Biochemist: Which surface of the target does this nanobody cover?

Structural biologist: A stretch of β-sheet and its flanking loops on the TATA-box-binding protein of a Thermoplasmatales archaeon. All structures and binding effects here are computed, not measured.

Biochemist: The target sequence is MVDIELENVVVSAHLLEEVNLKEISQAIPDSKYDPDEFPGVSMLLDYPRVAVIILTSGKVVCTGAKSLEEAKDAIGILIKRLKEHGFKVNESPKINVQNVVASANLGKEIDFEKVKKNVGEKVEYIPEEFPGLIYKHPNTTVLLFKSGKIVCTGGISEKEVKESIEKVVMEIS

The starting binder is EVQLVESGGGLVQAGGSLRLSCVASGILIMFHTMAWYRQPPGNERDWVATIIQRVTDYADSVKGRFTVSRDNAKNTLYLQMNSLEPEDTATYYCWDWDAKIWGQGTLVTVSS

Backbone model:
Amino acid sequence: MVDIELENVVVSAHLLEEVNLKEISQAIPDSKYDPDEFPGVSMLLDYPRVAVIILTSGKVVCTGAKSLEEAKDAIGILIKRLKEHGFKVNESPKINVQNVVASANLGKEIDFEKVKKNVGEKVEYIPEEFPGLIYKHPNTTVLLFKSGKIVCTGGISEKEVKESIEKVVMEIS
Amino acid sequence: EVQLVESGGGLVQAGGSLRLSCVASGILIMFHTMAWYRQPPGNERDWVATIIQRVTDYADSVKGRFTVSRDNAKNTLYLQMNSLEPEDTATYYCWDWDAKIWGQGTLVTVSS
């Protein structure tokens, strides 16, 4: 049994109608808006510690949470802050999971040749592009590193990414 | 070496369509914040579209005509451009905000 850690849960929500990003950035202290670099208002929240991006469509993206619950808490804080500054906010948004990232460590090196023998067509290894093996799954991508580190990304639930890692660990042992 | 390479530009008549590709090498772009920009001849670079994870956002001038998407298995960002107008003539660049790199650009010319 490998220990699996959640690294990142990214969510989105449609909190506002079409917005003027300059107006948002002027109203909220510690936000950043440089449209030449990035056409969105960015800000950091501290508790939970996450980054938030507000887009012209009124959609927001929240990244850096360690769980879905943390991500939901952050959206709630953002709603309250936007209301306090006079913006009309959807107070009951649908929260969409955009990505879940988890990691594990086998505690031993991964033999890429043995893995290729065992799972063949399920892996790609192009070291000129990426130093790890890319293990193909239907809904997730699992990255294997020679150090024994494993990273799973692209999932939409904590269960899905944990199951993907567990399955890959069984298939490469 | 890390780089982004755009392709798919060319000459097209007004009302036509093109699909641009931006292929990354030396990095994985899956889930990076990425954008398309364009630079009309003799003008400054303008924002066209952004993708953050699976969330997209568009400049008013292209909304409803252009679609940004990403294929993580191919490590490629796309811009589908429909109902092209002469005003869409520009060099199109992909931008990876996380990696802080630009592609070399691909020229799109829309004729009357």
């Amino acid at each position: 049994m490998v220990d699996i850690e959640l690294e990142n849960v990214v969510v989105s929500a449609h909190l506002l109608e079409e917005v003027n990003l300059k107006e948002i950035s002027q109203a909220i202290p510690d936000s950043k808006y440089d449209p030449d670099e990035f056409p969105g208002v960015s800000m950091l929240l501290d508790y939970p510690r996450v980054a938030v991006i507000i887009l012209t469509s009124g959609k927001v993206v929240c990244t850096g949470a360690k769980s879905l619950e943390e991500a939901k808490d952050a959206i709630g804080i953002l709603i309250k802050r936007l209301k306090e500054h006079g913006f009309k906010v959807n107070e009951s948004p649908k929260i969409n999971v955009q990505n879940v990232v988890a990691s594990a460590n086998l505690g031993k090196e991964i033999d890429f040749e043995k893995v290729k023998k065992n799972v063949g067509e399920k892996v790609e290894y192009i070291p000129e592009e990426f130093p790890g093996l890319i293990y193909k799954h239907p809904n997730t991508t699992v990255l294997l590193f020679k150090s024994g580190k494993i990273v799973c990304t692209g999932g939409i639930s904590e269960k899905e990414v944990k199951e993907s890692i567990e399955k890959v660990v069984m298939e490469i042992s | 070496e890390v780089q982004l390479v755009e392709s798919g530009g060319g000459l097209v008549q007004a009302g036509g369509s093109l699909r641009l590709s931006c292929v990354a090498s030396g990095i994985l772009i899956m889930f990076h914040t990425m954008a398309w920009y364009r630079q009309p001849p003799g003008n400054e670079r303008d924002w066209v579209a952004t993708i953050i994870q699976r969330v997209t956002d568009y400049a008013d001038s292209v909304k409803g005509r252009f679609t940004v998407s990403r294929d993580n298995a191919k490590n490629t960002l796309y811009l589908q451009m429909n109902s092209l107008e002469p005003e869409d003539t520009a060099t199109y660049y992909c931008w990876d905000w996380d990696a802080k790199i630009w592609g070399q650009g691909t020229l799109v010319t829309v004729s009357s």

Numbering runs sequentially along each chain, not by an antibody scheme. Binder Tyr58 grazes target Thr56, and binder Trp95 grazes target Glu37. Might Tyr58→Thr/Trp95→Tyr be expected to bind more poorly?

Structural biologist: No, binding should be similar. Thr58 makes no steady contact and Tyr95 still grazes Glu37, so both sites seem peripheral. The starting design remains the baseline.

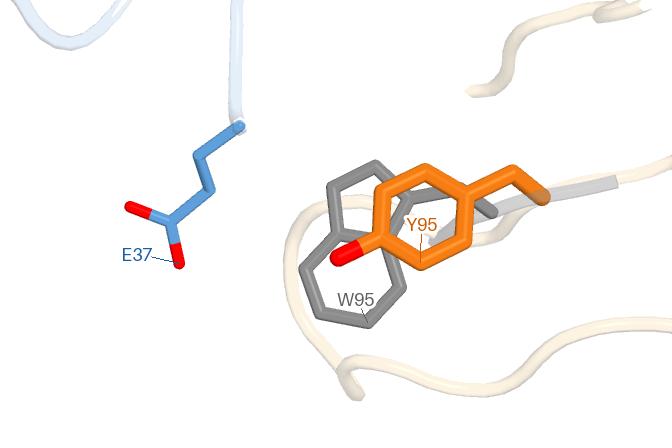
Trp95→Tyr beside target Glu37, with the old side chain gray, the new one orange and the target blue. Only one of the repeated predictions is pictured each time, with dashes for its possible hydrogen bonds; the text follows the consensus of the predictions, so the two can differ.

Biochemist: Binder Phe31 rests on target Thr153, and binder Gln53 on target Val10, Gln98 and Asn99. How does Phe31→Asp/Gln53→Ile change affinity?

Structural biologist: It probably stays unchanged, so the baseline stands. Asp31 hydrogen-bonds to Asn99 and Thr153, while Ile53 misses Val10. Gains and losses may cancel.

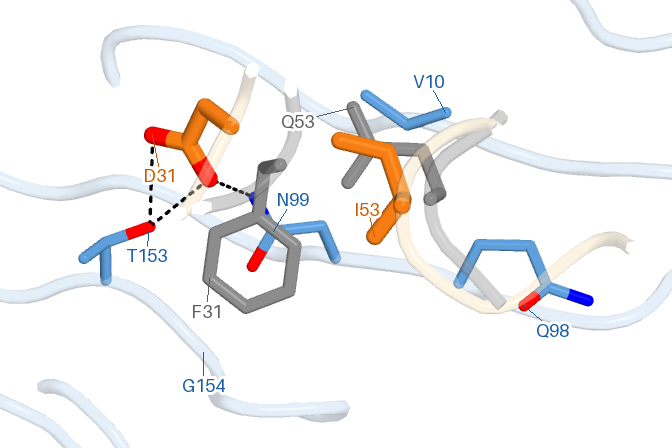
Phe31→Asp/Gln53→Ile with target Val10, Gln98, Asn99 and Thr153.

Biochemist: Met30, in CDR1, lies against target Thr141. Does Met30→Leu hurt binding?

Structural biologist: No, it is predicted to help, and becomes the baseline. Leu30 meets target Thr153, and binder Leu28 picks up target Ile134. A branched, less flexible hydrophobe may seat the loop better on the sheet.

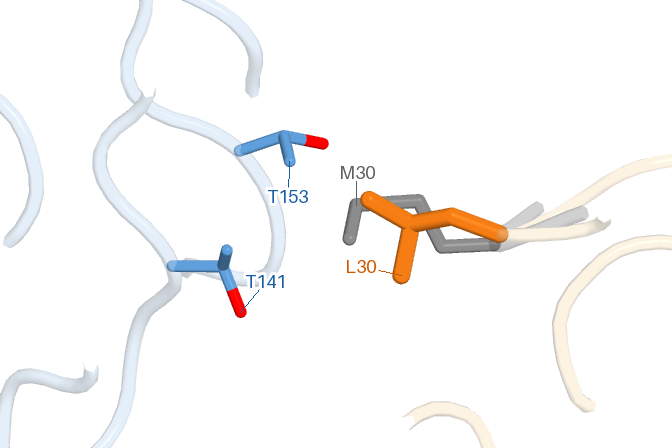
Met30→Leu with target Thr141 and Thr153.

Biochemist: Binder Phe31 now touches target Thr153 and Gly154; binder Gln53 touches target Val10 and Gln98 and hydrogen-bonds to Asn99. True or false: Phe31→Asn/Gln53→Tyr would cost some binding.

Structural biologist: False; a large gain is predicted, and both mutations are kept. Asn31 hydrogen-bonds to Thr153, while Tyr53 lies against Val10 and Asn99. A small polar partner for the hydroxyl and a broad ring on the sheet plausibly fit well, though their contributions cannot be separated.

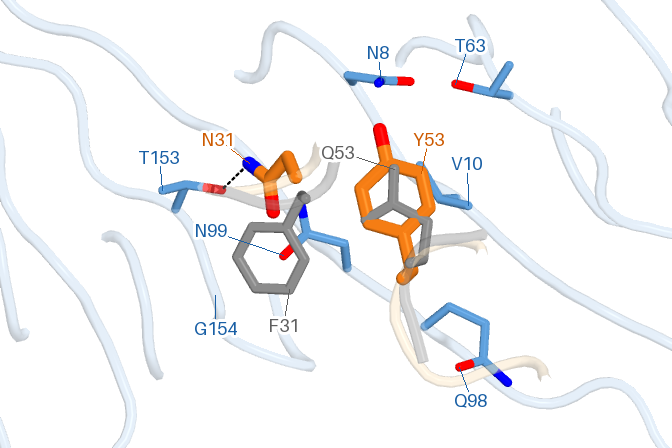
Phe31→Asn/Gln53→Tyr with target Val10, Asn99 and Thr153.

Biochemist: Binder Thr56, in CDR2, makes a backbone hydrogen bond to target Lys59. Say what Thr56→Glu does to the interaction.

Structural biologist: Nothing notable in the model, and the baseline stays. The backbone bond persists, but glutamate forms no salt bridge with the lysine.

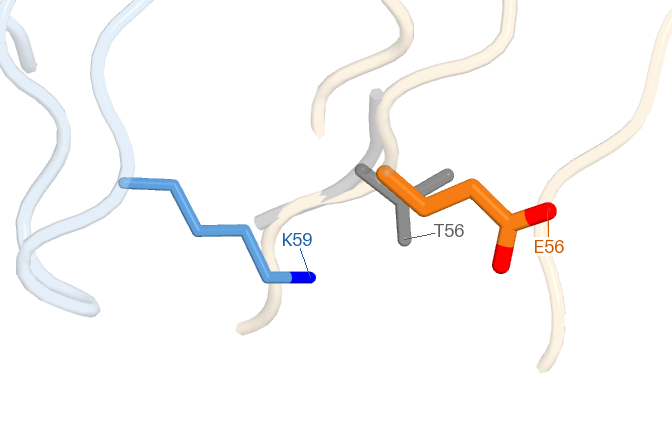
Thr56→Glu beside target Lys59.

Biochemist: Binder Val55 sits on target Val61 and Gln98, and binder Tyr58 skims target Thr56. Might Val55→Lys/Tyr58→Glu be expected to bind more poorly?

Structural biologist: Yes, much poorer binding is expected, with no reliable docking. Position 58 tolerated an earlier change, so I suspect Lys55, which would put a charge on a hydrophobic spot near target Lys59.

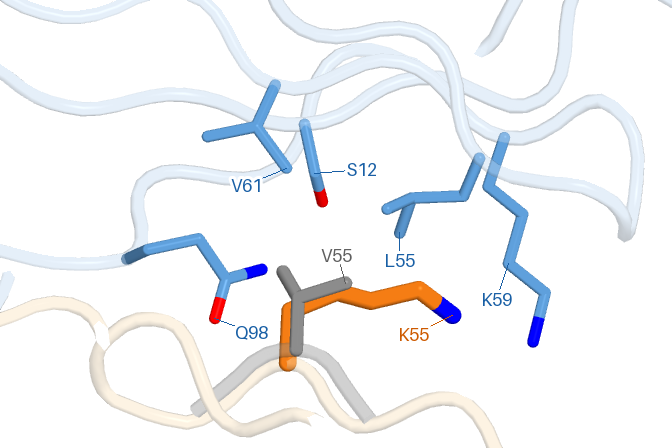
Val55→Lys with target Lys59, Val61 and Gln98.

Biochemist: Binder Thr33 touches target Phe38, and binder Arg54 hydrogen-bonds to the backbone of target Gln98 and Gly154. How does Thr33→Ile/Arg54→Asn change affinity?

Structural biologist: It probably lowers it. Ile33 still meets Phe38, but Asn54 hardly reaches Gln98, and binder Leu30 loses a contact it had acquired with target Thr141. Either mutation could be responsible.

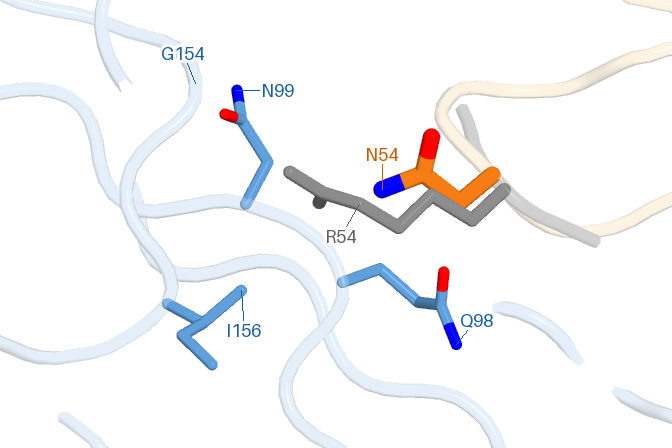
Arg54→Asn with target Gln98 and Gly154.

Biochemist: Binder Thr56 has its backbone bond to target Lys59, and Trp97, in CDR3, leans on target Phe38. Does Thr56→Asp/Trp97→Phe hurt binding?

Structural biologist: No, it should help greatly, and this is the new baseline. Asp56 adds a salt bridge to Lys59, perhaps because its shorter chain places the charge better than glutamate's. Phe97 covers target Pro39 as well as Phe38, suggesting a closer fit for the smaller ring. Neither can take sole credit.

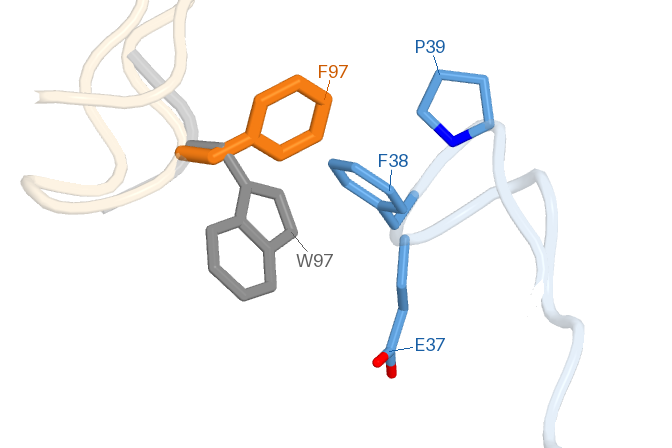
Trp97→Phe with target Glu37, Phe38 and Pro39.

Biochemist: Binder Thr50 only brushes target Pro39, while binder Phe97 covers it and Phe38. True or false: Thr50→Asp/Phe97→Leu would cost some binding.

Structural biologist: True; a heavy loss is predicted, and no convincing complex emerges. A carboxylate beside this nonpolar loop, the missing ring, or both could explain it.

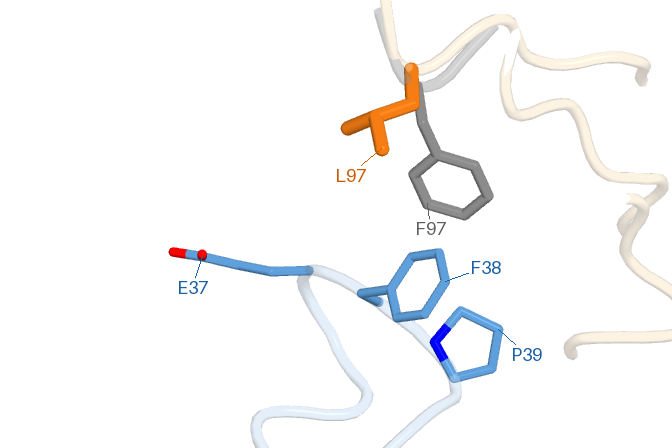
Phe97→Leu, laid onto the baseline's pose, with target Glu37, Phe38 and Pro39.

Biochemist: Binder Gly26 lies at the fringe of target Glu128 and Glu129, and binder Thr33 against target Phe38. Say what Gly26→Ser/Thr33→Ile does to the interaction.

Structural biologist: It likely loosens it. Ser26 touches Glu129 and Ile33 keeps Phe38, but binder Leu30 again loses target Thr141. Both Ile33 mutants share that loss, hinting that the extra bulk shifts CDR1.

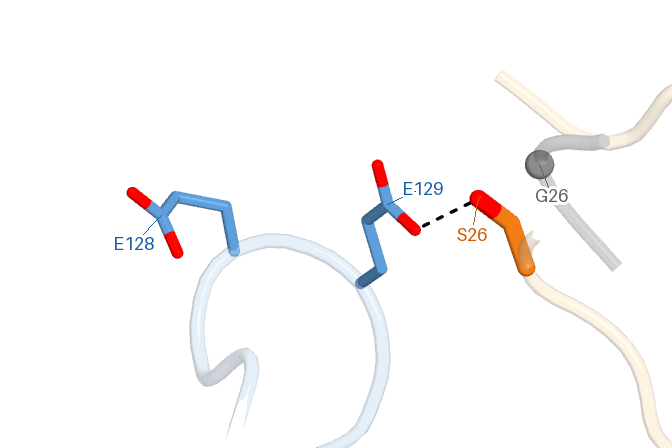
Gly26→Ser with target Glu128 and Glu129.

Biochemist: Binder Tyr53 covers target Val10, Gln98 and Asn99; binder Val55 contacts target Lys59, Val61 and Gln98. Might Tyr53→Ser/Val55→Pro be expected to bind more poorly?

Structural biologist: Yes, far poorer binding is expected, and the binder's placement becomes uncertain. Serine gives up the ring's surface, and proline may distort CDR2.

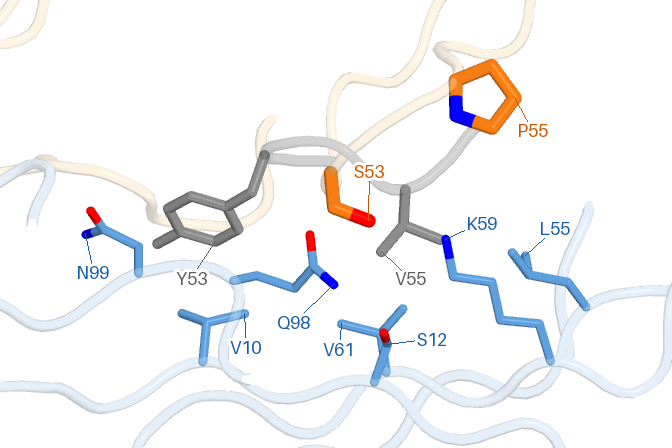
Tyr53→Ser/Val55→Pro with target Val10, Lys59, Val61, Gln98 and Asn99.

Biochemist: Binder Asp56 pairs with target Lys59, and binder Phe97 with target Phe38 and Pro39. How does Asp56→Lys/Phe97→Tyr change affinity?

Structural biologist: It probably lowers it. Lys56 scarcely touches Lys59, losing both the salt bridge and the backbone bond, plausibly through repulsion. Tyr97 keeps Phe38 but not Pro39.

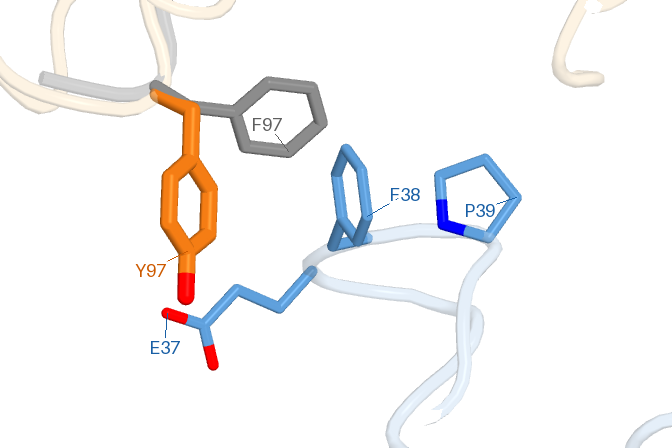
Phe97→Tyr with target Glu37, Phe38 and Pro39.

Biochemist: From those same baseline contacts, does Asp56→Leu/Phe97→Tyr hurt binding?

Structural biologist: Yes, badly, by prediction. Leu56 keeps the backbone bond but cannot form a salt bridge, and Tyr97 touches target Glu37 and Phe38, again missing Pro39. The contacts don't explain why leucine fares worse than lysine.

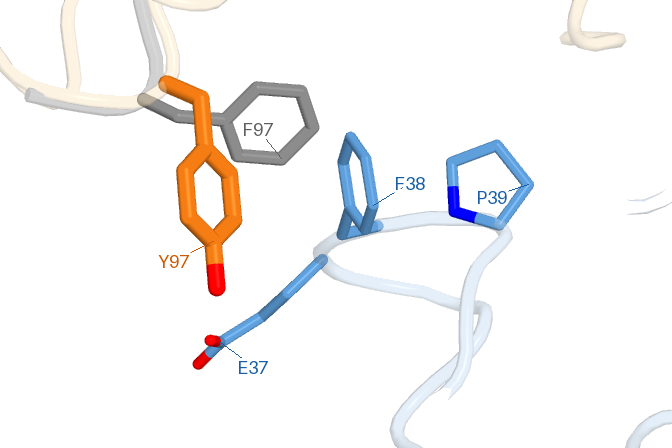
Phe97→Tyr, from the Leu56 mutant, with target Glu37, Phe38 and Pro39.

Biochemist: Binder Asp57 touches target Leu55 and hydrogen-bonds to the side chains and backbone of target Thr56 and Ser57. Binder Phe97 still covers target Phe38 and Pro39. True or false: Asp57→Trp/Phe97→Asn would cost some binding.

Structural biologist: True; the computed loss is large. Trp57 contacts Phe38, Pro39 and Leu55 but abandons the hydrogen bonds to Thr56 and Ser57, while Asn97 only skims Glu37 and Phe38. The new packing apparently cannot replace the polar network and the phenyl ring.

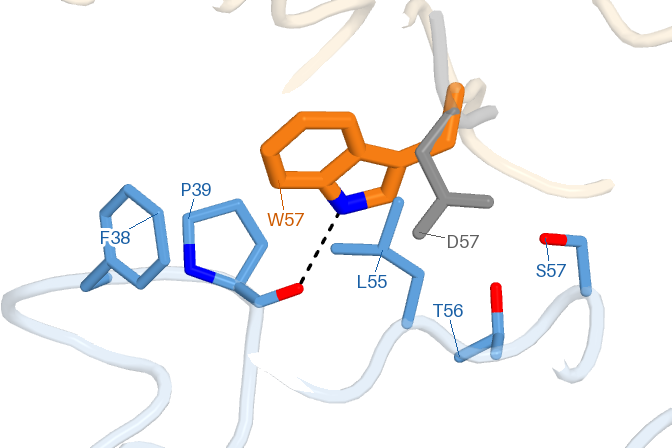
Asp57→Trp with target Phe38, Pro39, Leu55, Thr56 and Ser57.

Biochemist: Binder Leu30 rests on target Thr141 and Thr153, and binder Val55 on target Lys59, Val61 and Gln98. Say what Leu30→Ala/Val55→Leu does to the interaction.

Structural biologist: It should loosen it severely; the model finds no dependable arrangement. Alanine may leave a gap, while leucine may crowd a site that fits valine.

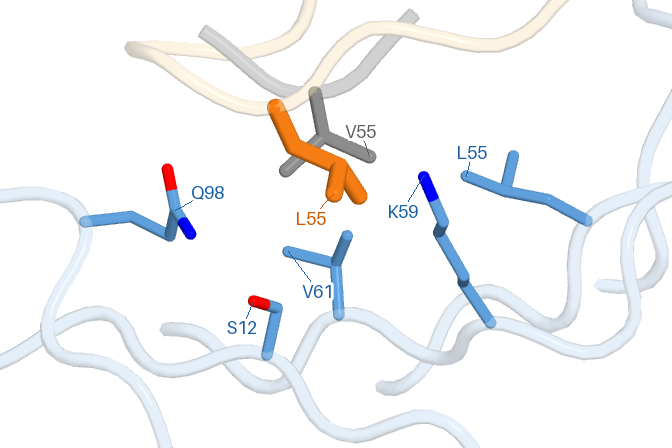
Val55→Leu with target Lys59, Val61 and Gln98.

Biochemist: Binder Thr50 makes only glancing contact with target Pro39. Might Thr50→Phe be expected to bind more poorly?

Structural biologist: Yes, much poorer binding is expected, with no trustworthy pose. This mutation stands alone, so position 50 matters despite its slight contact. There is probably no room for a ring.

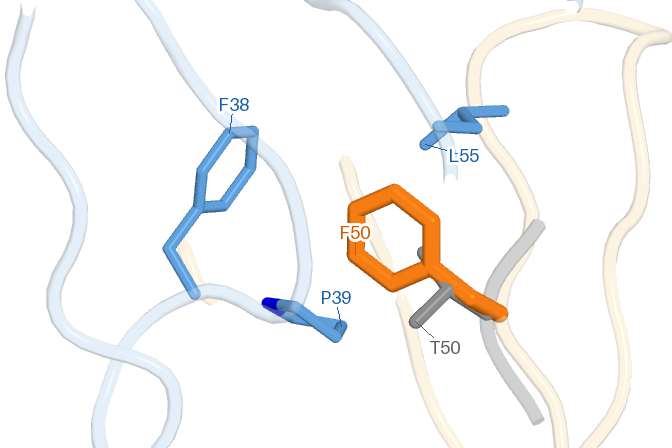
Thr50→Phe with target Phe38, Pro39 and Leu55.

Biochemist: Which design comes out best overall?

Structural biologist: The one carrying Met30→Leu/Phe31→Asn/Gln53→Tyr/Thr56→Asp/Trp97→Phe. It has a confidently modelled interface and is predicted to bind far better than the start.

Its sequence is EVQLVESGGGLVQAGGSLRLSCVASGILILNHTMAWYRQPPGNERDWVATIIYRVDDYADSVKGRFTVSRDNAKNTLYLQMNSLEPEDTATYYCWDFDAKIWGQGTLVTVSS

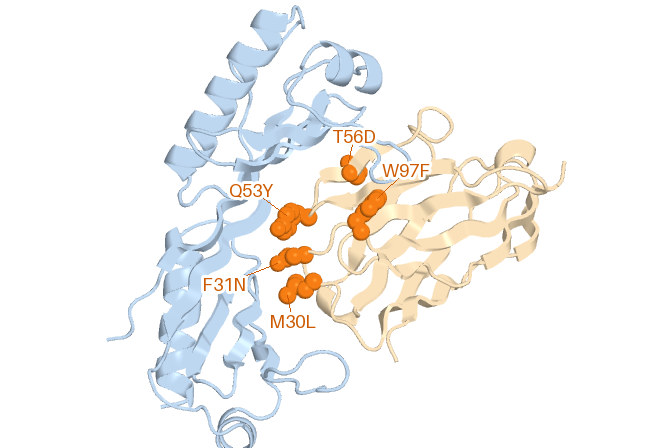
The final complex, with the target pale blue, the binder pale orange and the side chains that differ from the start as orange spheres.

Biochemist: What does this target want from a binder?

Structural biologist: The predictions favor hydrophobic packing edged with well-placed polar groups, though most of the evidence comes from paired mutations. In CDR1, that means leucines at 28 and 30 against target Phe130, Ile134, Thr141 and Thr153, and a small hydrogen-bonding residue at 31.

CDR2 carries much of the interface. Binder Ile52 and Val55 cover the patch around target Val61, Tyr53 lies over target Val10 and Asn99, and Arg54 bonds to target Gln98. Aspartates are favored at 56, for target Lys59, and at 57, for target Thr56 and Ser57. In CDR3, phenylalanine at 97 suits target Phe38 and Pro39.

The predictions argue against bulk or charge at 50, isoleucine at 33, replacing Val55 or either aspartate, and nonaromatic residues at 97.